Mutating a minibinder against a cyanobacterial winged helix-turn-helix regulator

The target was a winged helix-turn-helix transcriptional regulator from Cyanophyceae, possibly one domain of the full protein. The site was a largely hydrophobic, helical surface with charged edges and an N-terminal loop at one end.

Target sequence: MEMNLSPDELESLANRFKILGEPARLQILSSICGGERNVQEICDRTGLNQANVSKHLRLLKDAKIVACKRVGVCRYYRVIDPDLLGLCVSARHLLQDRKILAHS

Starting binder, 67 residues: NISEEERRELRELAVRWIRKTIEKVVREKASEGVSEKEVEELVEKVMKEAEPYVDSFLEFLIRVAEN

Co-folded model of the target and the binder:
């Protein structure tokens, strides 16, 4: 007998890509993949307003893609999804290897 | 500014990452005794649903790589 995902399982899997597929959320993620940032720093780097950034960070936090820590009066966000972190490292290495060869 | 070759390589990376992510979930949900062929078929079925997001992932990877 062929195994099929239930409708609920298919929806759950697709929902992860809907969460990651939003351009504004991907802009925010790219701004923090290299290190943690507070909301103002994310706004400055992405050009998105604070309400928009805060909304997307809440969604990413609820999905366990980012984590928040408080440092004084500021909240700092970082990526915690290990698969996504690995992807970001691979992407940087791909272009850095090319840059190293071009400069040498 | 990335070359067309670099763009293609990042796109392949995005596709591989999406496929691995789907495969991980499919294997977590698979009961004992599900064949590798059944896993591959389900992965490809879900990959078709994920295809609209590949270009967004490509743009994300370009931003990450350019710092």
């Amino acid at each position: 007998m062929e195994m099929n995902l239930s409708p609920d399982e298919l929806e759950s899997l697709a929902n992860r890509f809907k969460i990651l597929g939003e351009p504004a959320r991907l802009q925010i993620l790219s701004s923090i993949c290299g290190g943690e940032r507070n909301v103002q720093e994310i706004c400055d780097r992405t050009g998105l307003n604070q309400a928009n950034v805060s909304k997307h960070l809440r969604l990413l936090k609820d999905a366990k893609i980012v984590a928040c820590k408080r440092v004084g009066v500021c909240r700092y966000y970082r990526v915690i999804d290990p698969d996504l972190l690995g992807l970001c490292v691979s992407a940087r290495h791909l272009l850095q290897d090319r840059k190293i060869l071009a400069h040498s | 500014n990335i070359s067309e070759e670099e763009r293609r390589e990042l796109r392949e990376l995005a596709v591989r990452w999406i496929r691995k992510t789907i495969e991980k979930v499919v294997r977590e949900k698979a009961s004992e005794g599900v064949s590798e062929k059944e896993v591959e078929e389900l992965v490809e079925k879900v990959m078709k649903e994920a295809e609209p997001y590949v270009d967004s992932f490509l743009e994300f990877l370009i931003r990450v790589a350019e710092n």

The binder had two helices joined by a loop. The first ran from target Arg98 past Leu87 and Phe17 to Leu5, and the second returned across target Phe17, Leu26 and Ala91. All structures and binding outcomes here were computed, and none was measured. Each mutant was made from the best design so far, called the baseline.

Scoring of p.Glu41Arg/p.Glu49Lys placed its predicted binding above the starting design, and it became the baseline. Neither glutamate, both on helix 2, had made a steady contact. Arg41 now hydrogen-bonded to target Asn4, and Lys49 formed a salt bridge with target Glu11. Positive charge plausibly suited this acidic stretch, though either mutation could have supplied the gain.

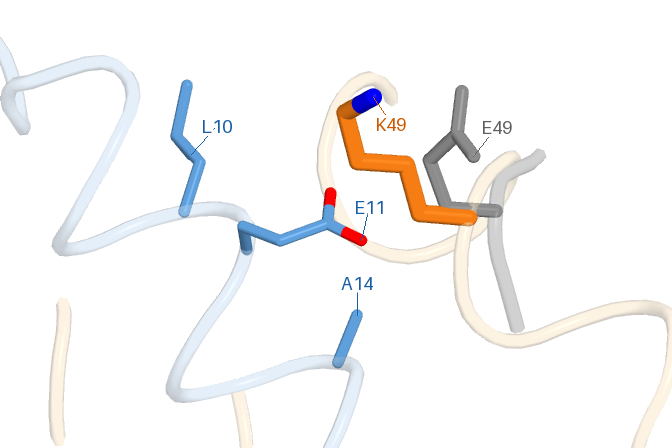
Binder p.Glu49Lys is shown with the old side chain gray, the new one orange, and target Leu10, Glu11 and Ala14 blue. Dashes in these pictures mark polar contacts in a single prediction; some don't hold up in repeat predictions, and the text doesn't count them.

Against the target, the p.Glu5His/p.Leu13Gln/p.Lys49Met/p.Ala65Met form was predicted to perform far worse than the baseline and was dropped. Binder Glu5 and Lys49 had formed salt bridges, while binder Leu13 and Ala65 had covered the patch around target Ala91. The mutant could not be placed reliably. Burying a polar glutamine was one possible cause, alongside the missing charges and the bulkier residue 65.

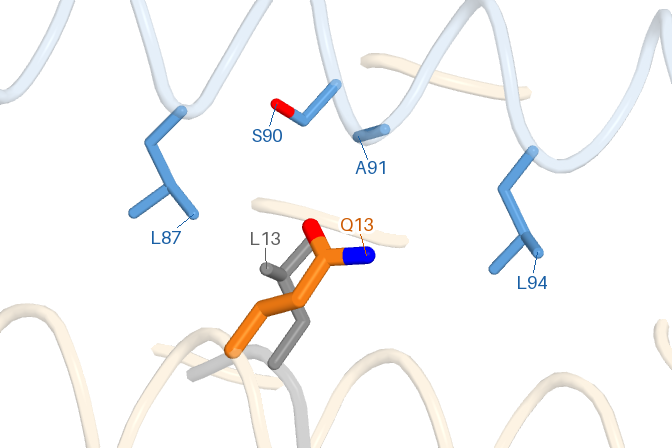
Binder p.Leu13Gln is shown beside target Leu87, Ser90, Ala91 and Leu94.

For p.Glu38Val/p.Ala50Ile/p.Tyr53Met, modelled binding was probably indistinguishable from the baseline, which stayed. Along helix 2, Val38 only grazed target Met3, and Ile50 met target Phe17 as alanine had. Met53 kept target Phe17 but exchanged Lys18 for Gly21, so contacts were mostly reshuffled.

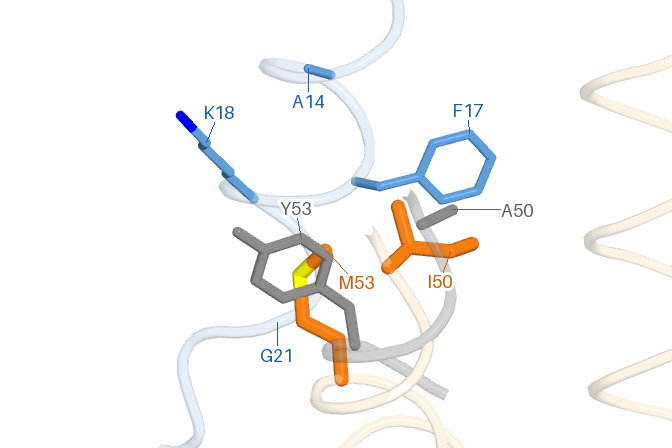
Binder p.Tyr53Met and p.Ala50Ile appear with target Ala14, Phe17, Lys18 and Gly21.

Scoring put p.Ala65Val above the baseline in predicted binding, and it was kept. Near the end of helix 2, alanine had touched target Ala91 and Leu95. Valine held both and also reached target Arg92, suggesting that its two extra methyl groups filled spare room.

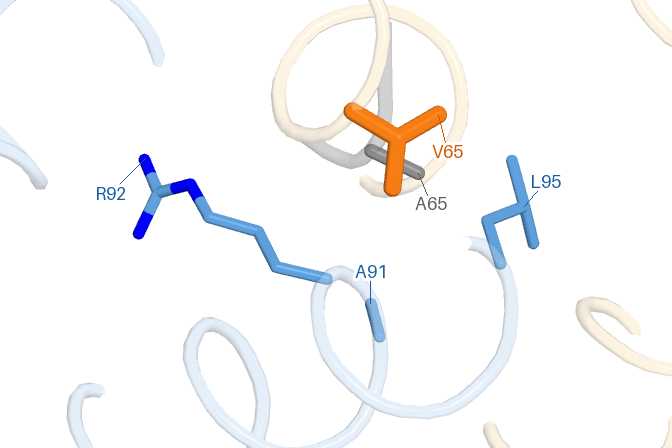
Binder p.Ala65Val is drawn against target Ala91, Arg92 and Leu95.

The p.Lys29Met/p.Leu42Asn form was predicted to perform on a par with the baseline and was not kept. Met29, on helix 1, retained lysine's contact with target Leu5 and added target Glu9 and Leu13. Where Leu42 had simply rested on target Met3, asparagine hydrogen-bonded to the backbone of target Met3 and Leu5. Packing lost by binder Glu38 and Lys49 may have offset these additions.

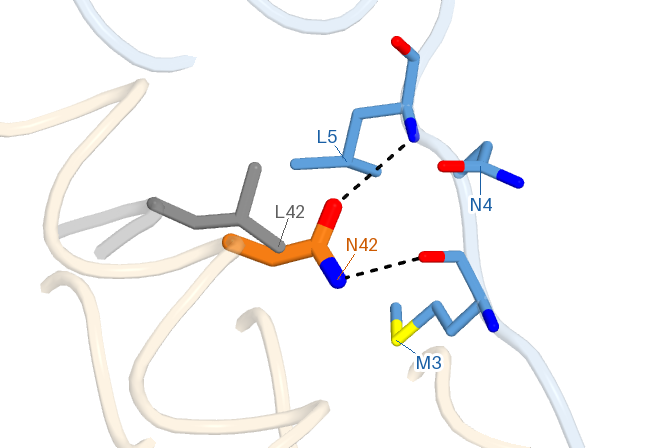
Binder p.Leu42Asn is shown with target Met3, Asn4 and Leu5.

With p.Leu10Met/p.Phe57Glu, the prediction was probably far looser binding than the baseline, so it was discarded. Binder Leu10 had lain against target Ala91 and Leu95, and binder Phe57 against target Phe17 and Leu20. No dependable complex emerged. A carboxylate in place of an aromatic ring on that oily surface seemed the likelier cause, but it was not tested alone.

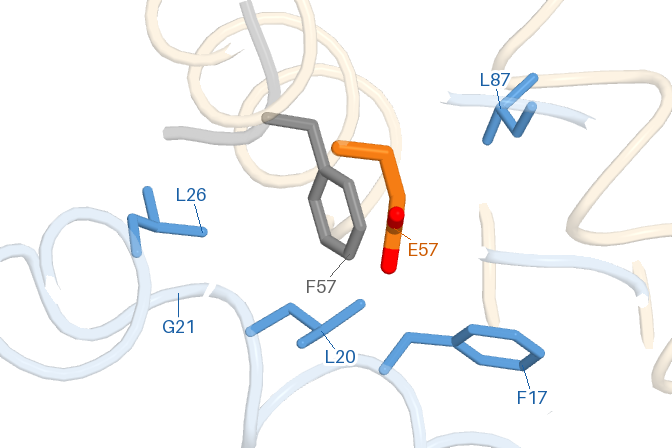
Binder p.Phe57Glu appears among target Phe17, Leu20, Gly21, Leu26 and Leu87.

Computed binding for p.Ala30Ile/p.Arg41Phe/p.Val64Thr fell below the baseline, which stood. Residue 30 moved from target Met3 to Asn4. Phe41 could not replace arginine's hydrogen bond to the target Met3 backbone and found no steady partner. The more polar Thr64 kept target Cys88 and made a backbone hydrogen bond to target Arg92, but lost valine's packing against that arginine and target Ser30. Losses at either end could have mattered.

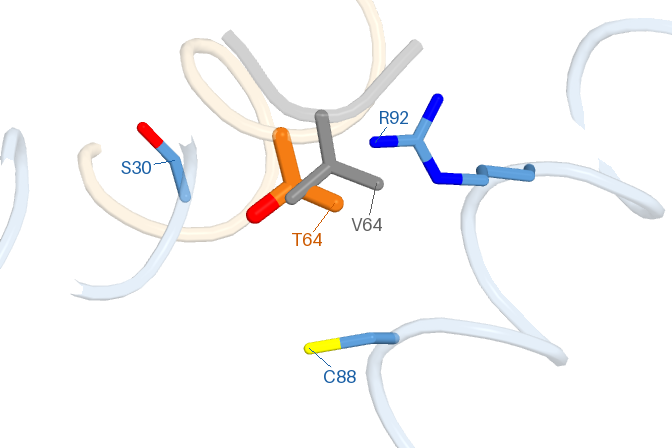
Binder p.Val64Thr is drawn with target Ser30, Cys88 and Arg92.

Against the target, the p.Leu61Tyr form performed far worse than the baseline in the prediction and was rejected. Leucine on helix 2 had fitted against target Leu87 and Ala91, whereas tyrosine gave no trustworthy bound structure. The space was presumably too tight for the ring or too nonpolar for its hydroxyl.

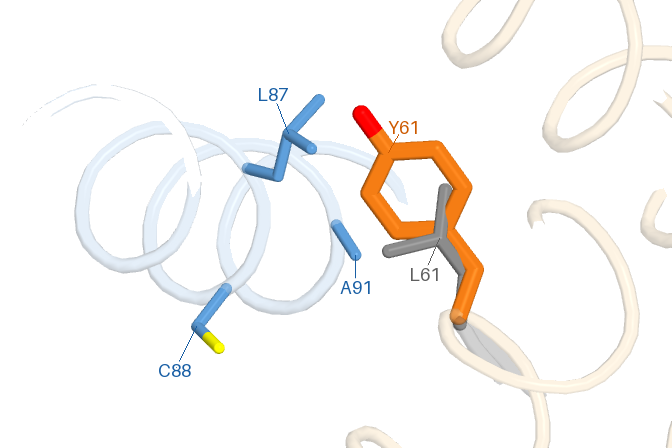
Binder p.Leu61Tyr is shown facing target Leu87, Cys88 and Ala91.

For p.Val25Gly/p.Glu32Gly/p.Leu42Asn, modelled binding was probably tighter than the baseline, and all three were carried forward. Asn42 again replaced a purely nonpolar contact with one that included hydrogen bonds to the backbone of target Met3 and Leu5. Gly25 largely gave up valine's contact with target Leu13, while binder Lys29 gained that leucine and target Glu9. Loop residue 32 only skimmed target Met1 before and after. Since Asn42 had also appeared in a neutral mutant, any benefit from it apparently depended on its companions.

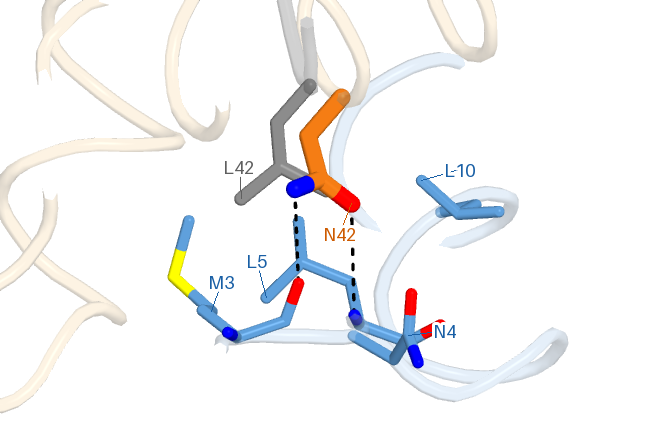
Binder p.Leu42Asn appears beside target Met3, Asn4, Leu5 and Leu10.

Scoring of p.Tyr53Met placed its predicted binding below the baseline, so tyrosine stayed. The ring had covered target Phe17, Lys18 and Gly21, and methionine reached only the first two. A broad, flat side chain probably fitted this helix face better. In the earlier neutral mutant containing Met53, the other mutations or the different background may have hidden the cost.

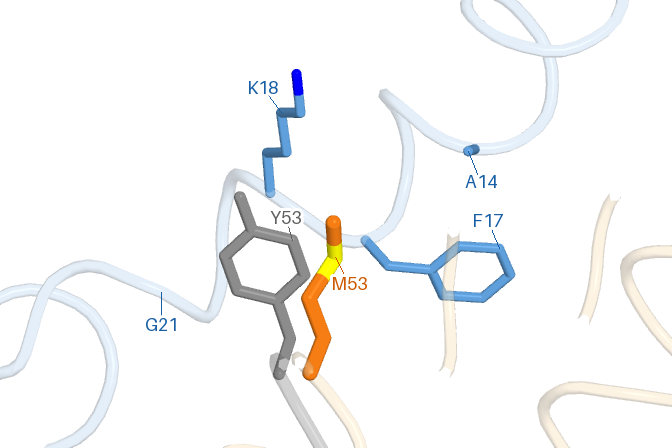
Binder p.Tyr53Met is drawn with target Ala14, Phe17, Lys18 and Gly21.

The p.Arg63Met form was computed to bind about as well as the baseline and was not adopted. Both side chains, late in helix 2, leaned on target Gln27 and Ser30, which suggested that the charge contributed little there.

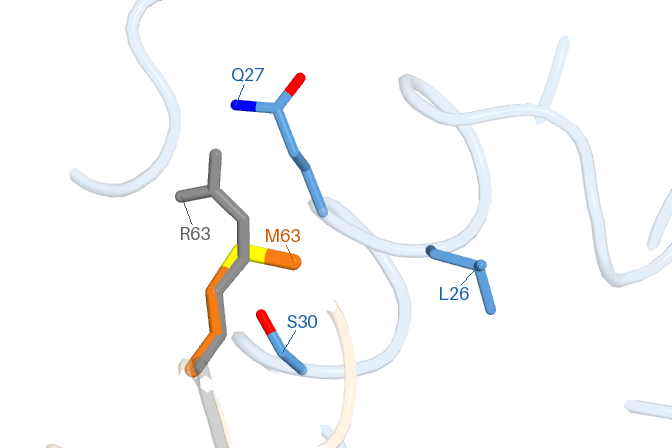
Binder p.Arg63Met is shown near target Leu26, Gln27 and Ser30.

With p.Glu9Leu/p.Val26Ile/p.Lys29Met, all on helix 1, predicted binding was probably no different, and the baseline remained. Leu9 still touched target Leu94 and Arg98 but lacked glutamate's salt bridge to the latter. Ile26 firmed up a faint contact with target Met3, and Met29 had the same partners as lysine. Binder Asn42 also lost a hydrogen bond, so gains and losses may have cancelled.

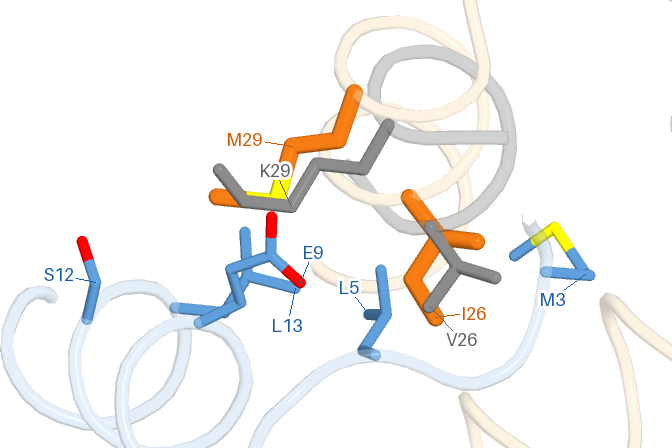
Binder p.Lys29Met and p.Val26Ile appear with target Met3, Leu5, Glu9, Ser12 and Leu13.

Scoring left p.Glu38Ser/p.Lys49Met/p.Ser56Met level with the baseline in predicted binding, and it was set aside. Ser38 removed a negative charge close to target Glu2, and Met49 traded the salt bridge with target Glu11 for packing. Met56 lost serine's hydrogen bond to the target Gly21 backbone but reached target Pro23. Relieved repulsion perhaps balanced the lost polar contacts.

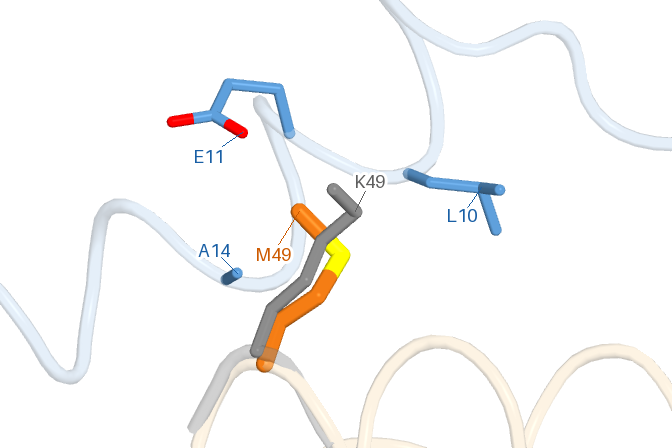
Binder p.Lys49Met is drawn beside target Leu10, Glu11 and Ala14.

Against the target, the p.Ile18Met/p.Lys29Met/p.Val34Met/p.Ala50Val form was predicted to outperform the baseline and replaced it. Met18 stayed on target Phe17, and Met29 on target Leu5, Glu9 and Leu13. In the loop, Met34 added target Leu5 to Met3, while Val50 added target Ala14 to Phe17. Binder Arg41 also gained a salt bridge with target Glu2, and binder Lys45 a hydrogen bond to target Asn4. Fuller packing plausibly helped, but no single mutation could be credited.

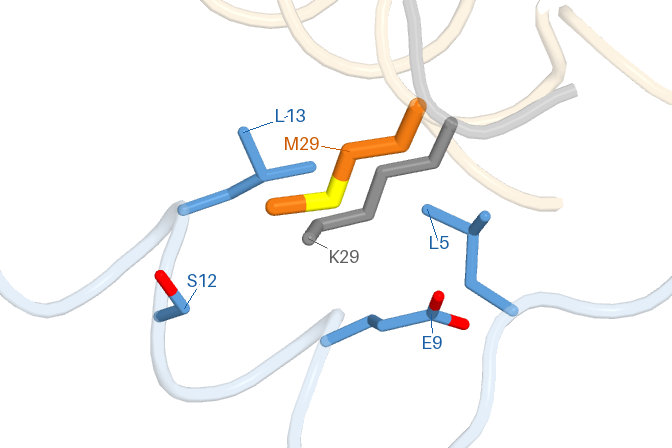
Binder p.Lys29Met is shown against target Leu5, Glu9, Ser12 and Leu13.

For p.Ser56Pro/p.Arg63Met, expected binding was probably indistinguishable from the baseline, and neither was kept. Residue 56 remained at the fringe of target Gly21 and Leu26, while Met63 touched target Gln27 as well as Ser30. Proline usually strains a helix, but no net penalty showed here.

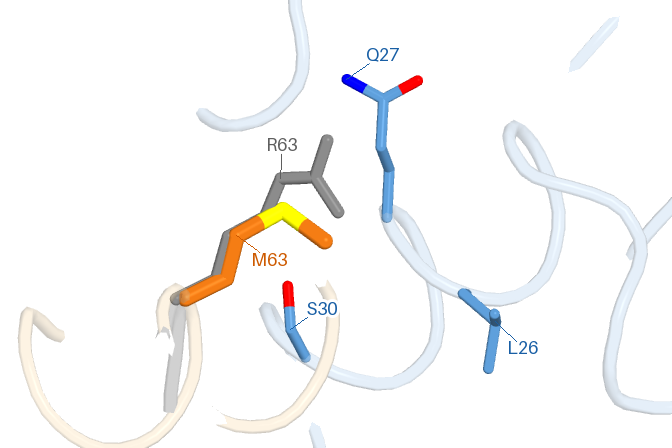
Binder p.Arg63Met appears alongside target Leu26, Gln27 and Ser30.

Computed binding for p.Glu6Gly/p.Glu38Tyr came out level with the baseline, which was retained. Gly6, early in helix 1, lost glutamate's contact with target Leu95. Tyr38 spread over target Glu2, Met3 and Asn4 but gave up a hydrogen bond to the Met3 backbone. Contact gained at one end seemed to be paid for at the other.

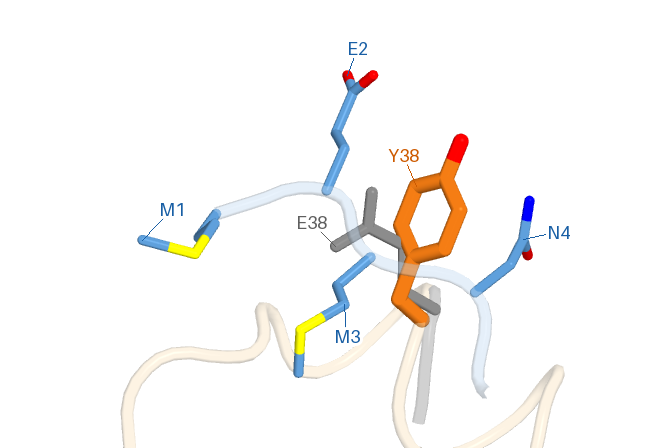
Binder p.Glu38Tyr is drawn with target Met1, Glu2, Met3 and Asn4.

The p.Glu9Tyr/p.Ile22Phe/p.Glu38Val/p.Phe60Asn form was predicted to perform far worse than the baseline and was dropped. Phe60 had nestled among target Leu26, Leu29, Ser30, Leu84 and Cys88. The binder now shifted, and Asn60 hydrogen-bonded to the target Gly21 backbone instead. Tyr9 lost the salt bridge to target Arg98 and Val38 the hydrogen bond to target Met3, although Phe22 added target Leu13. Emptying the hydrophobic pocket was a likely cause, though not an isolated one.

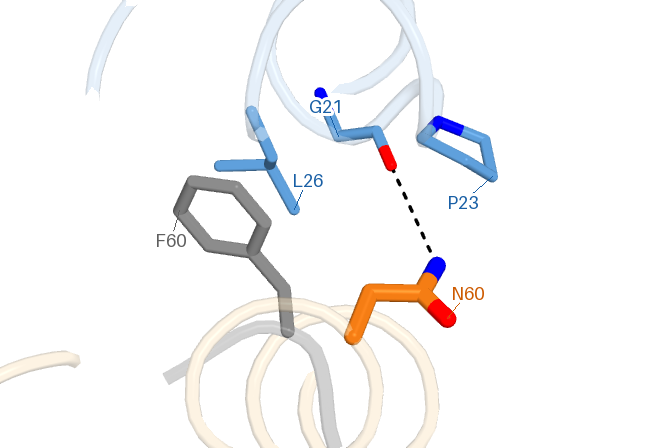
Binder p.Phe60Asn is shown with target Gly21, Pro23 and Leu26, with the old binder laid onto the new pose.

The best design overall was the baseline carrying p.Ile18Met/p.Val25Gly/p.Lys29Met/p.Glu32Gly/p.Val34Met/p.Glu41Arg/p.Leu42Asn/p.Glu49Lys/p.Ala50Val/p.Ala65Val. Its predicted binding was far better than the start's, and its interface was modelled with confidence.

Final binder: NISEEERRELRELAVRWMRKTIEKGVREMASGGMSEKEVERNVEKVMKKVEPYVDSFLEFLIRVVEN

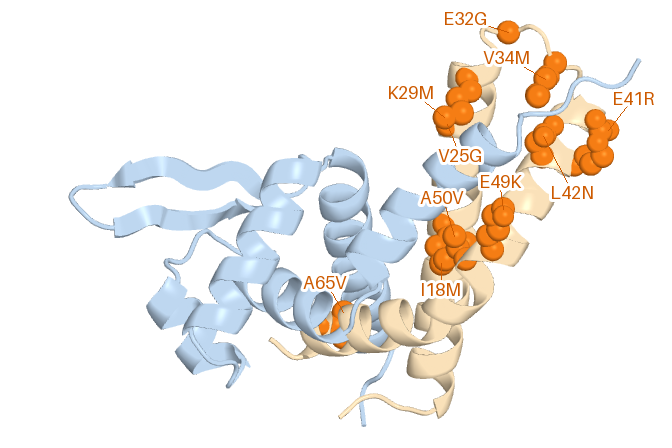
The whole final complex is shown with the target pale blue, the binder pale orange, and side chains that differ from the start as orange spheres.

Taken together, the predictions favored a closely fitted hydrophobic centre. On the binder, that meant aromatic rings at 53, 57 and 60, leucines at 10, 13 and 61, and valines at 64 and 65. Single mutations directly supported Tyr53, Leu61 and Val65, while the rest were inferred from combined ones. Binder Trp17 sat among target Phe17, Asp83, Leu84 and Leu87 but was never varied.

Toward the target's N-terminus, the predictions favored binder Arg41 and Lys49 near the acidic residues, Asn42 pairing with exposed backbone, and nonpolar packing from Met34 and Val50, all adopted in groups. Binder positions 38, 56 and 63 appeared tolerant. The things to avoid were tyrosine at 61, methionine in place of the ring at 53 and, less certainly, polar or charged side chains at 13, 57 and 60.